The target is a Nudix hydrolase domain-containing protein, from a family whose members typically cleave nucleoside diphosphate derivatives. Its binding site spans several strands, the adjoining loops and short stretches of helix. The binder is an 82-residue miniprotein that meets this surface mainly through its first helix and the long loop after it.

Target sequence: MKKVNVTYALLYDKTNEKILMVKNKGMNGSYYTLPGGAVKLGETLEEAVIREVKEETGLHITVNGICYISEAFFEERGHHAIFFNFLGEIIGGETNISRPKEIEEITWMELHRAAPHLRIPEHLLNIVQSKETVPYFFNGTIAHQSS

Starting binder sequence: GKYTAEEVFNLYMALQMLDELYKILKDADDEDYSDYLSDKGVVRDPEEDKKKIDAMSDEELKAYGDELEAKKDALNALIAAQ

Structure prediction before any mutation:
């Protein structure tokens, strides 16, 4: 199977109990996801999620660890997707649809309404609401030796 | 053949995951895929659509399940053309 690493950002406004959602244009209708996307060659997971959030929403974020990891097998074409869901914090920027051909809307959605769109099991909602994480860290690059 | 409401809802959600996978693969390659995107204004709402699916007759479940399988097959064919 071909492995595909995917990153998403949970940008949760605890005061208003809302999470940032992206309404994607799809082949079979529009659908909501968290902001994020594929990890590109040469990127860390952290670099990918920060880049994707900026490209999709105009927002600048930091990440504070992994809230949850999910995975799926797409057996027909043989893909194995691993989704890394980071807890993020907005540190700047203004909401802007930077890819209007692909993204129809950016909206703050109540968490209980977002969960069905995200296929989040009900028991994981408490983890999101509590902003619980496991640590993420980048362990560095092993450099090519100069001679 | 035939589907329960739960099976049709699972197909419905699986189709969303396939739409998501297609976007992920195209974005990973920096490819423009906007020509394949629907302009029909259909908005998928799993909560509302689950209510509609739960209210379907056996004949409606079969018809909708067959439709979802056909959309899944078409999307998988596009992924394979990559």
């Amino acid at each position: 199977m071909k492995k595909v690493n995917v990153t998403y950002a949970l940008l949760y406004d605890k005061t208003n109990e809302k999470i940032l959602m992206v309404k994607n244009k799809g082949m079979n209708g529009s659908y909501y996801t968290l902001p994020g996307g594929a990890v590109k060659l040469g990127e860390t997971l952290e670099e990918a999620v920060i880049r994707e959030v900026k490209e999709e929403t105009g927002l600048h974020i930091t990440v504070n660890g992994i809230c949850y990891i999910s995975e799926a097998f797409f057996e027909e074409r043989g893909h194995h997707a691993i989704f890394f869901n980071f807890l993020g914090e907005i540190i700047g920027g203004e909401t802007n649809i930077s890819r209007p051909k692909e993204i129809e809307e950016i909206t703050w959605m109540e968490l209980h309404r977002a969960a069905p769109h995200l296929r989040i099991p009900e028991h994981l909602l408490n983890i999101v609401q509590s902003k619980e994480t496991v640590p993420y860290f980048f362990n560095g690059t092993i450099a090519h030796q100069s001679s | 053949g035939k589907y329960t409401a739960e099976e049709v809802f699972n197909l419905y959600m699986a189709l969303q995951m396939l739409d998501e996978l297609y976007k992920i693969l195209k974005d990973a390659d920096d490819e423009d895929y906007s020509d394949y995107l629907s302009d029909k204004g259909v908005v998928r709402d799993p909560e509302e659509d689950k209510k509609k699916i739960d209210a379907m007759s056996d004949e409606e479940l079969k018809a909708y399940g067959d439709e979802l399988e056909a959309k899944k097959d078409a999307l998988n064919a596009l992924i394979a053309a990559q």

All structures and outcomes here are model predictions, untested by experiment. Each round modifies the template, meaning the best design so far. Target residues are labelled as such, and all others belong to the binder.

In round 1, Leu15→Ile/Glu20→Ala/Ser38→Asn is predicted to be severely damaging. No reliable complex emerges, so only the old contacts can guide us. In the first helix, Leu15 rests on target Asn28 and Glu20 hydrogen-bonds to target Tyr8, while Ser38 in the loop pairs backbones with target Gly26. Alanine cannot supply Glu20's bond, but any of the three substitutions could be responsible.

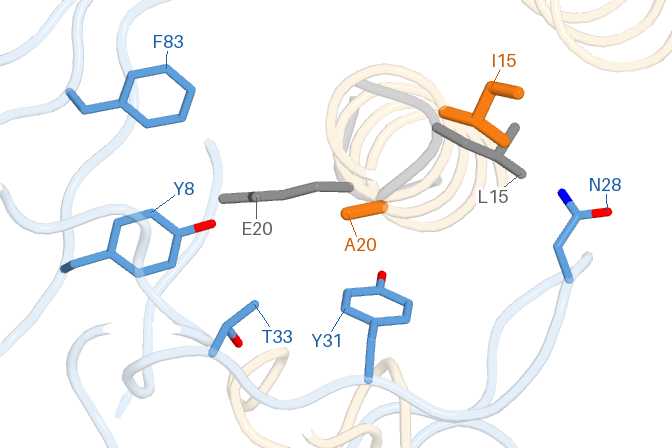
Glu20→Ala and Leu15→Ile, overlaid on the earlier pose near target Tyr8 and Asn28, with old side chains gray, new ones orange and target residues blue. Here and below, any dashes link polar atoms that lie close in one sampled model; a bond that most other predictions lack is treated as absent in the text.

Round 2 tests Asp30→Tyr alone, and the prediction is that it does great harm. The model cannot place the variant with confidence. Asp30, in the loop, forms a salt bridge with target Lys40, which suggests that this spot suits a small anion better than a bulky neutral ring.

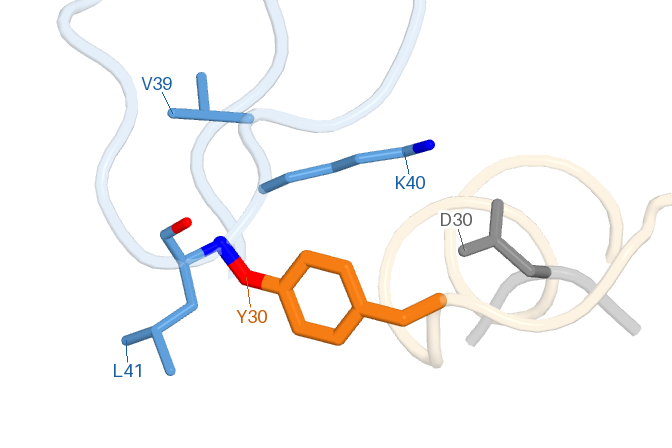
Asp30→Tyr beside target Val39, Lys40 and Leu41.

Leu15→His/Asp19→Met, in round 3, is predicted to be very harmful. Again the binding mode is unresolved. Asp19 hydrogen-bonds to the backbone of target Met27 and lies against target Tyr31. Methionine is a poor substitute for that polar group, although the histidine facing target Asn28 may also contribute.

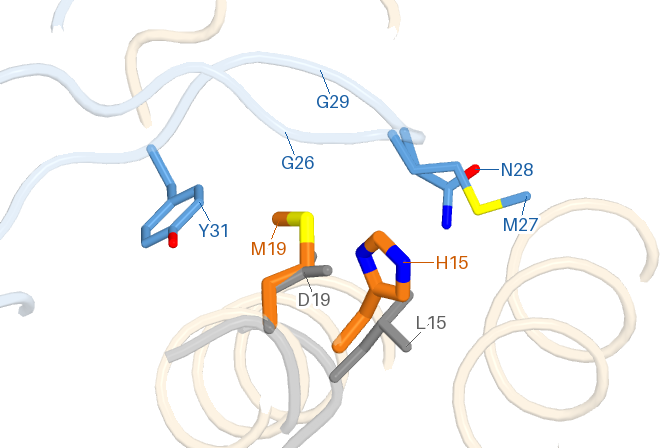
Asp19→Met and Leu15→His near target Met27, Asn28 and Tyr31.

For Asp19→Asn/Pro46→Phe in round 4, the predicted damage is severe. With no dependable structure, two explanations remain open. Asparagine keeps the size of Asp19 but removes its charge, and phenylalanine puts a large ring where Pro46, in the second helix, fits against target Pro116 and His117.

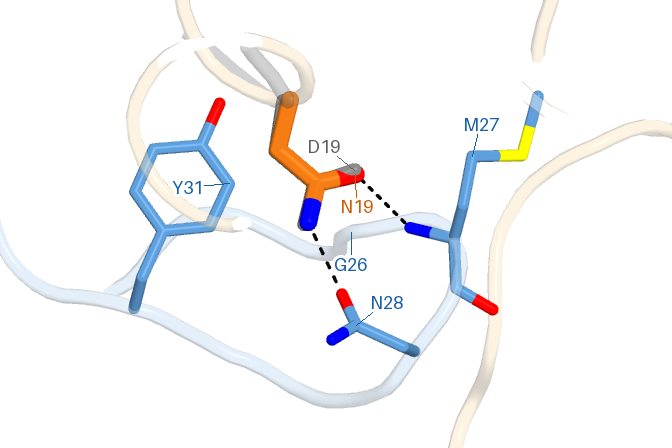
Asp19→Asn near target Gly26, Met27, Asn28 and Tyr31.

Round 5 introduces Leu25→Ile/Glu47→Ile, which is predicted to be tolerated, with essentially no change. Ile25, in the first helix, preserves the contact with target His79. Ile47, in the second, reaches target Arg113 and Pro116, whereas the glutamate had no lasting partner. The added contact brings no net gain, and the starting design remains the template.

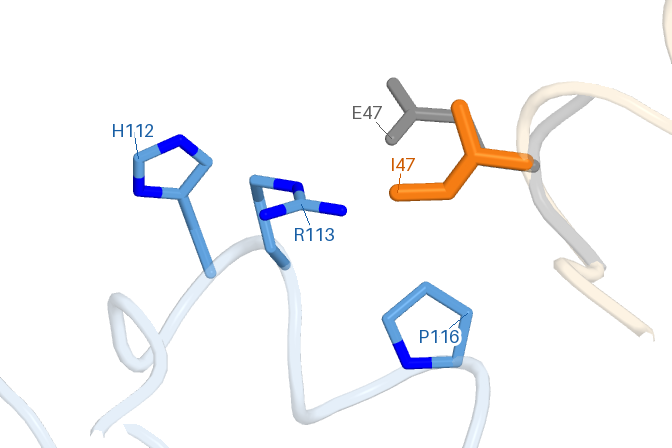
Glu47→Ile beside target His112, Arg113 and Pro116.

In round 6, Glu20→Lys/Lys23→Pro/Tyr36→Arg is predicted to be highly damaging. The complex cannot be modelled convincingly. Position 20 reverses its charge next to target Tyr8, and the loop loses the ring that lay on target Met27. Proline removes Lys23's salt bridge to target Glu56 and, lacking a backbone NH, may also disrupt the helix.

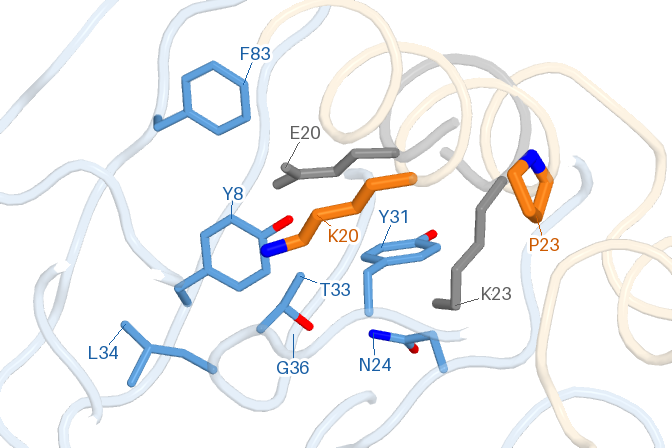
Glu20→Lys and Lys23→Pro, overlaid on the earlier pose near target Tyr8, Asn24 and Tyr31.

Asp19→Glu/Lys40→Asn, in round 7, is predicted to be advantageous. Glu19 retains the hydrogen bond to the backbone of target Met27 and adds one to target Asn28. Keeping the carboxylate while extending it by one methylene plausibly improves its reach. Asn40, in the loop, only grazes target Gly29, but its share of the gain cannot be separated out. The variant becomes the template, and both substitutions are carried forward.

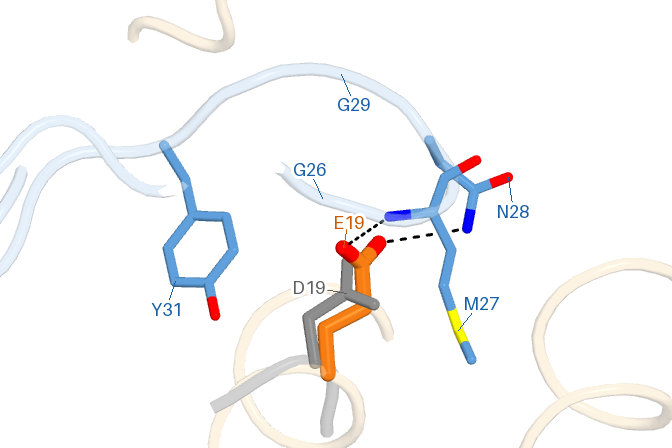
Asp19→Glu beside target Met27, Asn28 and Tyr31.

Round 8 combines Glu20→Asp/Asn40→Phe/Leu78→Met and is predicted to be very harmful. The shorter Asp20 still hydrogen-bonds to target Tyr8 and also bonds to target Tyr31, but it loses the salt bridge that Glu20 makes to target Arg119 in this template. Phe40 finds no stable partner, while Met78, in the third helix, settles against target Met27. These mixed changes do not clearly explain so large a setback.

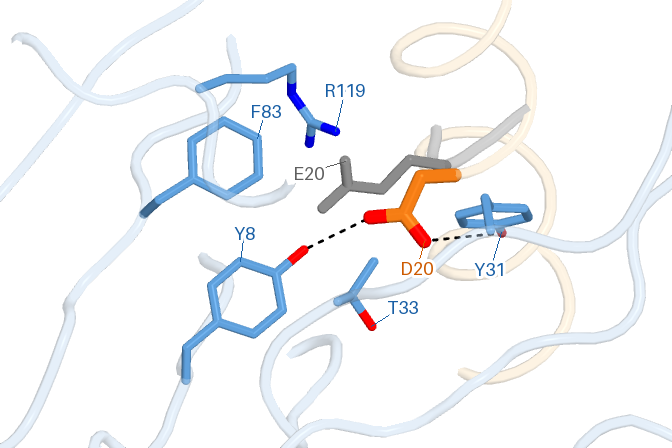
Glu20→Asp among target Tyr8, Tyr31 and Arg119.

Severe damage is predicted for Leu15→Gln/Leu37→Ala in round 9. Gln15, like the leucine before it, only brushes target Asn28. The clearer difference lies in the loop, where Leu37 spans target Lys25, Gly26 and Glu102 but alanine reaches only the lysine. Tyr22 also leaves target Met27. The leucine's bulk may help seat the loop, although its removal is not tested alone.

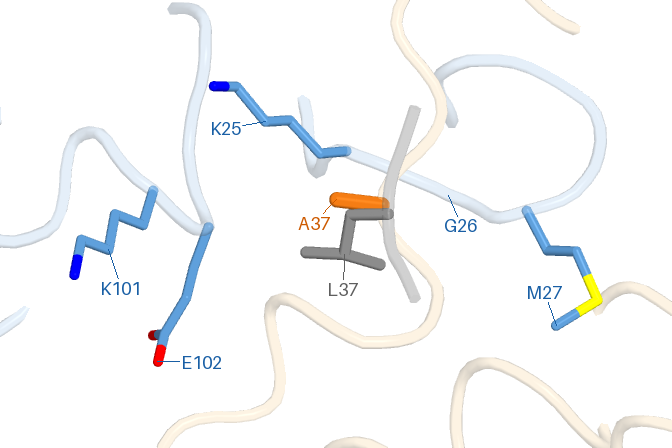
Leu37→Ala near target Lys25, Gly26 and Glu102.

In round 10, the single substitution Lys23→Arg is predicted to be helpful. Arginine keeps the salt bridge to target Glu56 and adds a hydrogen bond to the backbone of target Gly36, despite remaining close to the like-charged target Arg99. Its broad guanidinium group, with several hydrogen-bond donors, appears able to serve both partners at once. Elsewhere, Glu20 trades its bridge to target Arg119 for a hydrogen bond to target Tyr31, and Asp32 pairs with target Lys101. Arg23 joins the template.

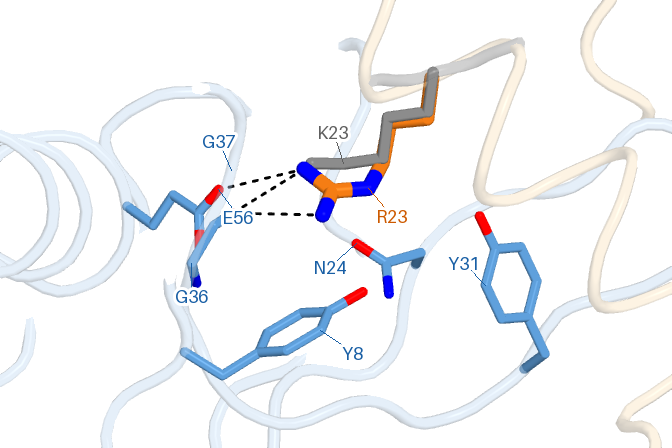
Lys23→Arg near target Gly36, Gly37 and Glu56.

Round 11 brings Leu21→Gly/Leu25→Thr/Asp32→Trp, predicted to be strongly damaging. Leu21 lies against target Phe74 and His79, and glycine leaves little contact there while also being a poor helix former. Trp32 gives up the loop's salt bridge to target Lys101 without finding a steady replacement. The binder shifts, and Arg23 loses its bond to target Gly36. Thr25 makes new hydrogen bonds to target Arg77 and His79, but these evidently do not compensate.

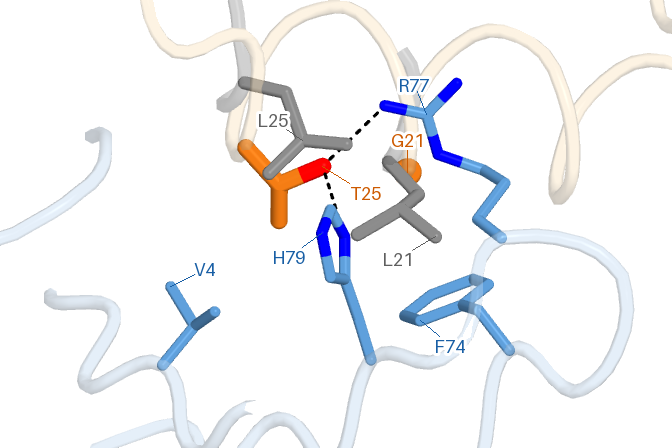
Leu25→Thr and Leu21→Gly near target Val4, Phe74, Arg77 and His79.

Tyr22→Met/Ile24→Val/Asn76→Gln, in round 12, is predicted to be harmful. In the first helix, Met22 fails to maintain the tyrosine's contact with target Met27, and the smaller Val24 keeps target Val6 but exchanges target Ala38 for Gly37. Gln76, in the third helix, hydrogen-bonds to target Glu76, while Glu19 loses its bond to target Asn28. Poorer packing along the first helix is a plausible cause.

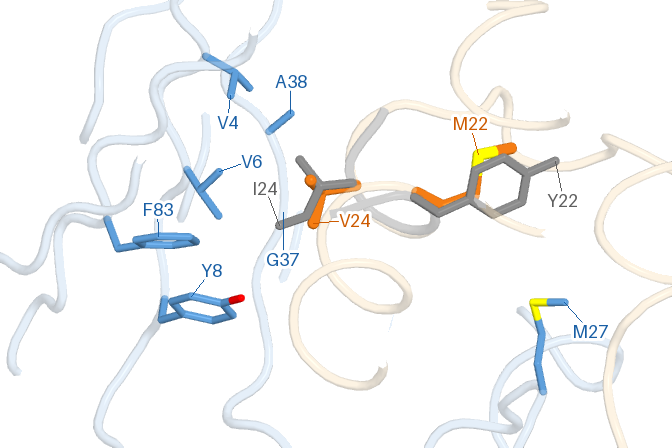
Ile24→Val and Tyr22→Met near target Val6, Met27, Gly37 and Ala38.

Round 13 takes Asn76→Gln by itself, and it is predicted to be harmless but of no clear benefit. The longer amide adds a hydrogen bond to target Glu75, which the asparagine only touched. The template is unchanged, and the result points toward positions 22 and 24 as the source of the previous loss.

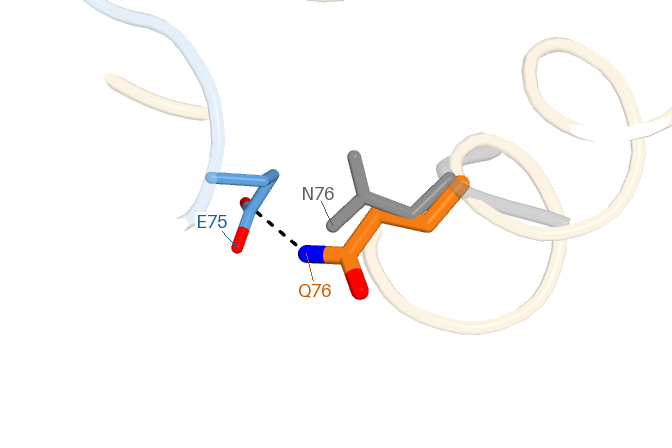
Asn76→Gln beside target Glu75.

In round 14, Leu21→Phe/Tyr22→Asp/Asn76→Ser is predicted to be damaging. Phe21 keeps target Phe74 and His79 and extends to target Val4 and Ala81, while Ser76 touches target Glu76 in place of Glu75. Asp22, like methionine earlier, loses hold of target Met27. The repetition suggests that the aromatic ring matters, since it offers methionine a broad packing surface. The merit of Phe21 alone remains unknown.

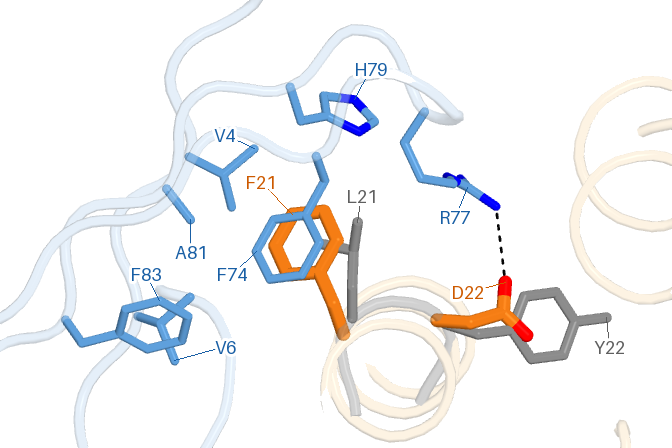
Leu21→Phe and Tyr22→Asp near target Val4, Phe74, His79 and Ala81.

The model predicts great harm from Glu20→Leu/Asp32→Tyr/Tyr33→Asn in round 15. Leu20 contacts target Phe74 and Phe83 but cannot hydrogen-bond to target Tyr8 and Tyr31, which may leave their hydroxyls poorly satisfied. In the loop, Tyr32 takes over the contact with target Glu102 that Asn33 gives up, at the cost of the salt bridge to target Lys101. Met13 and Met17 also lose target Arg119.

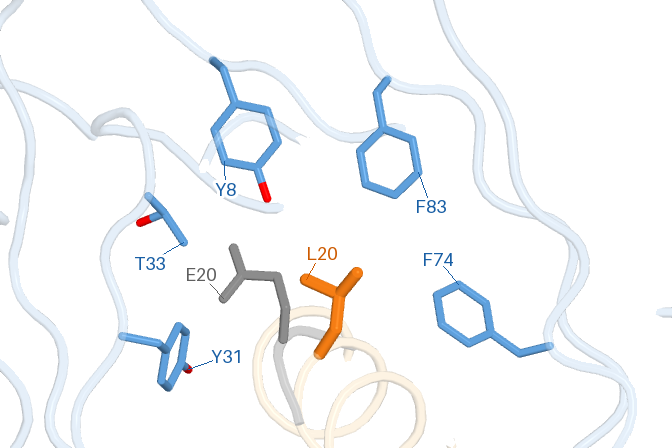
Glu20→Leu among target Tyr8, Tyr31, Phe74 and Phe83.

Round 16 pairs two conservative substitutions, Glu20→Asp/Leu37→Met, and is predicted to be severely damaging. Asp20 retains the hydrogen bond to target Tyr8 but not the one to target Tyr31. Met37 keeps target Lys25 and Gly26 while exchanging target Glu102 for Met27, which Tyr22 no longer touches. Both variants carrying Asp20 fare badly, as do both that replace Leu37. Exact length and shape may therefore matter at either position.

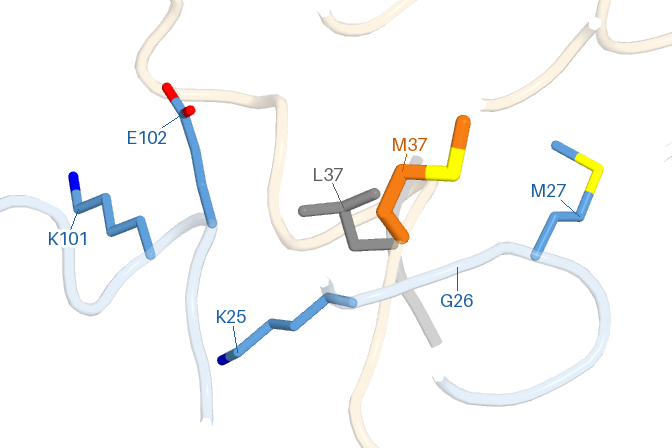
Leu37→Met near target Lys25, Gly26, Met27 and Glu102.

Arg23→Glu, alone in round 17, is predicted to be very harmful. Reversing the charge removes both the salt bridge to target Glu56 and the hydrogen bond to target Gly36, and it puts a carboxylate near target Glu102. Glu19 and Glu20 also lose their bonds to target Asn28 and Tyr8, respectively. Together with the lysine and arginine results, this implies that position 23 needs a positively charged hydrogen-bond donor.

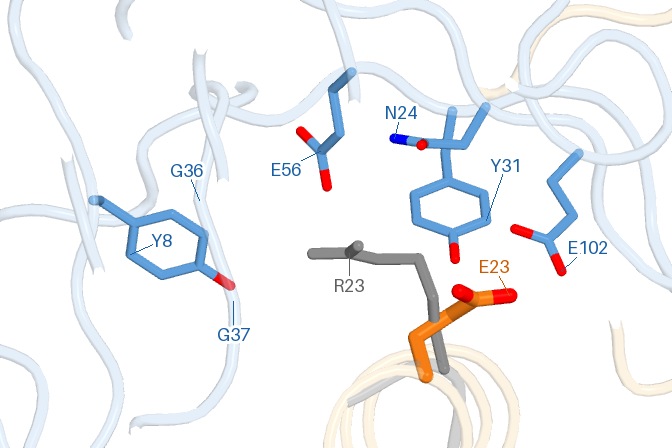
Arg23→Glu near target Gly36, Glu56 and Glu102.

In round 18, Met13→Leu/Gln16→Ile/Asn76→Gln is predicted to be advantageous. In the first helix, Leu13 stays against target Arg119 and Ile16 against target Tyr31, while Gln76 again hydrogen-bonds to target Glu75. Because Gln76 made little difference alone, the gain probably involves one or both of the other substitutions. Their partners are unchanged, so the contacts offer no clear explanation, although branched nonpolar side chains may fit these surfaces more snugly. All three enter the template.

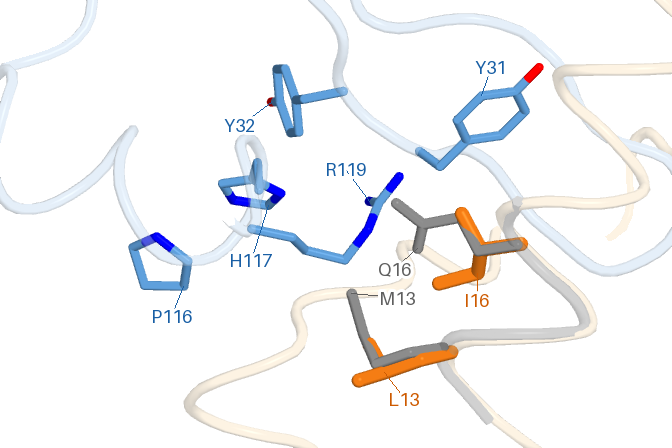
Gln16→Ile and Met13→Leu near target Tyr31, His117 and Arg119.

This template is the best design overall. It carries Met13→Leu/Gln16→Ile/Asp19→Glu/Lys23→Arg/Lys40→Asn/Asn76→Gln, is predicted to be far better than the starting design, and has a confidently modelled interface.

Final binder sequence: GKYTAEEVFNLYLALIMLEELYRILKDADDEDYSDYLSDNGVVRDPEEDKKKIDAMSDEELKAYGDELEAKKDALQALIAAQ

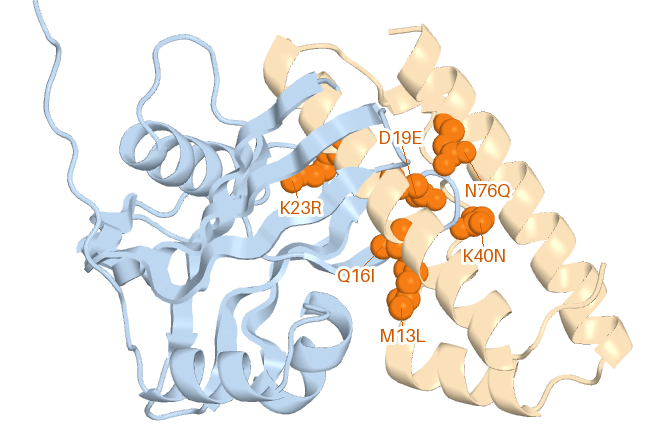
The final complex, with the target pale blue, the binder pale orange and side chains that differ from the start shown as orange spheres.

For this target, the predictions favor a first helix that combines well-placed charges with nonpolar packing. The firmest preference is for arginine at position 23, engaging target Glu56 and the backbone of target Gly36. Glutamate is favored at 19, facing target Met27 and Asn28, and at 20, facing target Tyr8 and Tyr31, though both inferences rest on combined substitutions. Around these, the best design places Leu13 on target Arg119, Ile16 on target Tyr31, Leu21 on target Phe74 and His79, Tyr22 on target Met27, and Ile24 on target Val6 and Ala38.

In the loop, the predictions favor keeping Asp30 opposite target Lys40 and, less certainly, Asp32 opposite target Lys101 and Leu37 against target Lys25, Gly26 and Glu102. They argue against an acid at 23, aromatic rings in place of the loop aspartates, shortening or neutralizing Glu20, and stripping bulk from positions 21, 22 or 37. Extra contacts at 47 and 76 bring little predicted benefit, so preserving the central charged and packing groups comes first.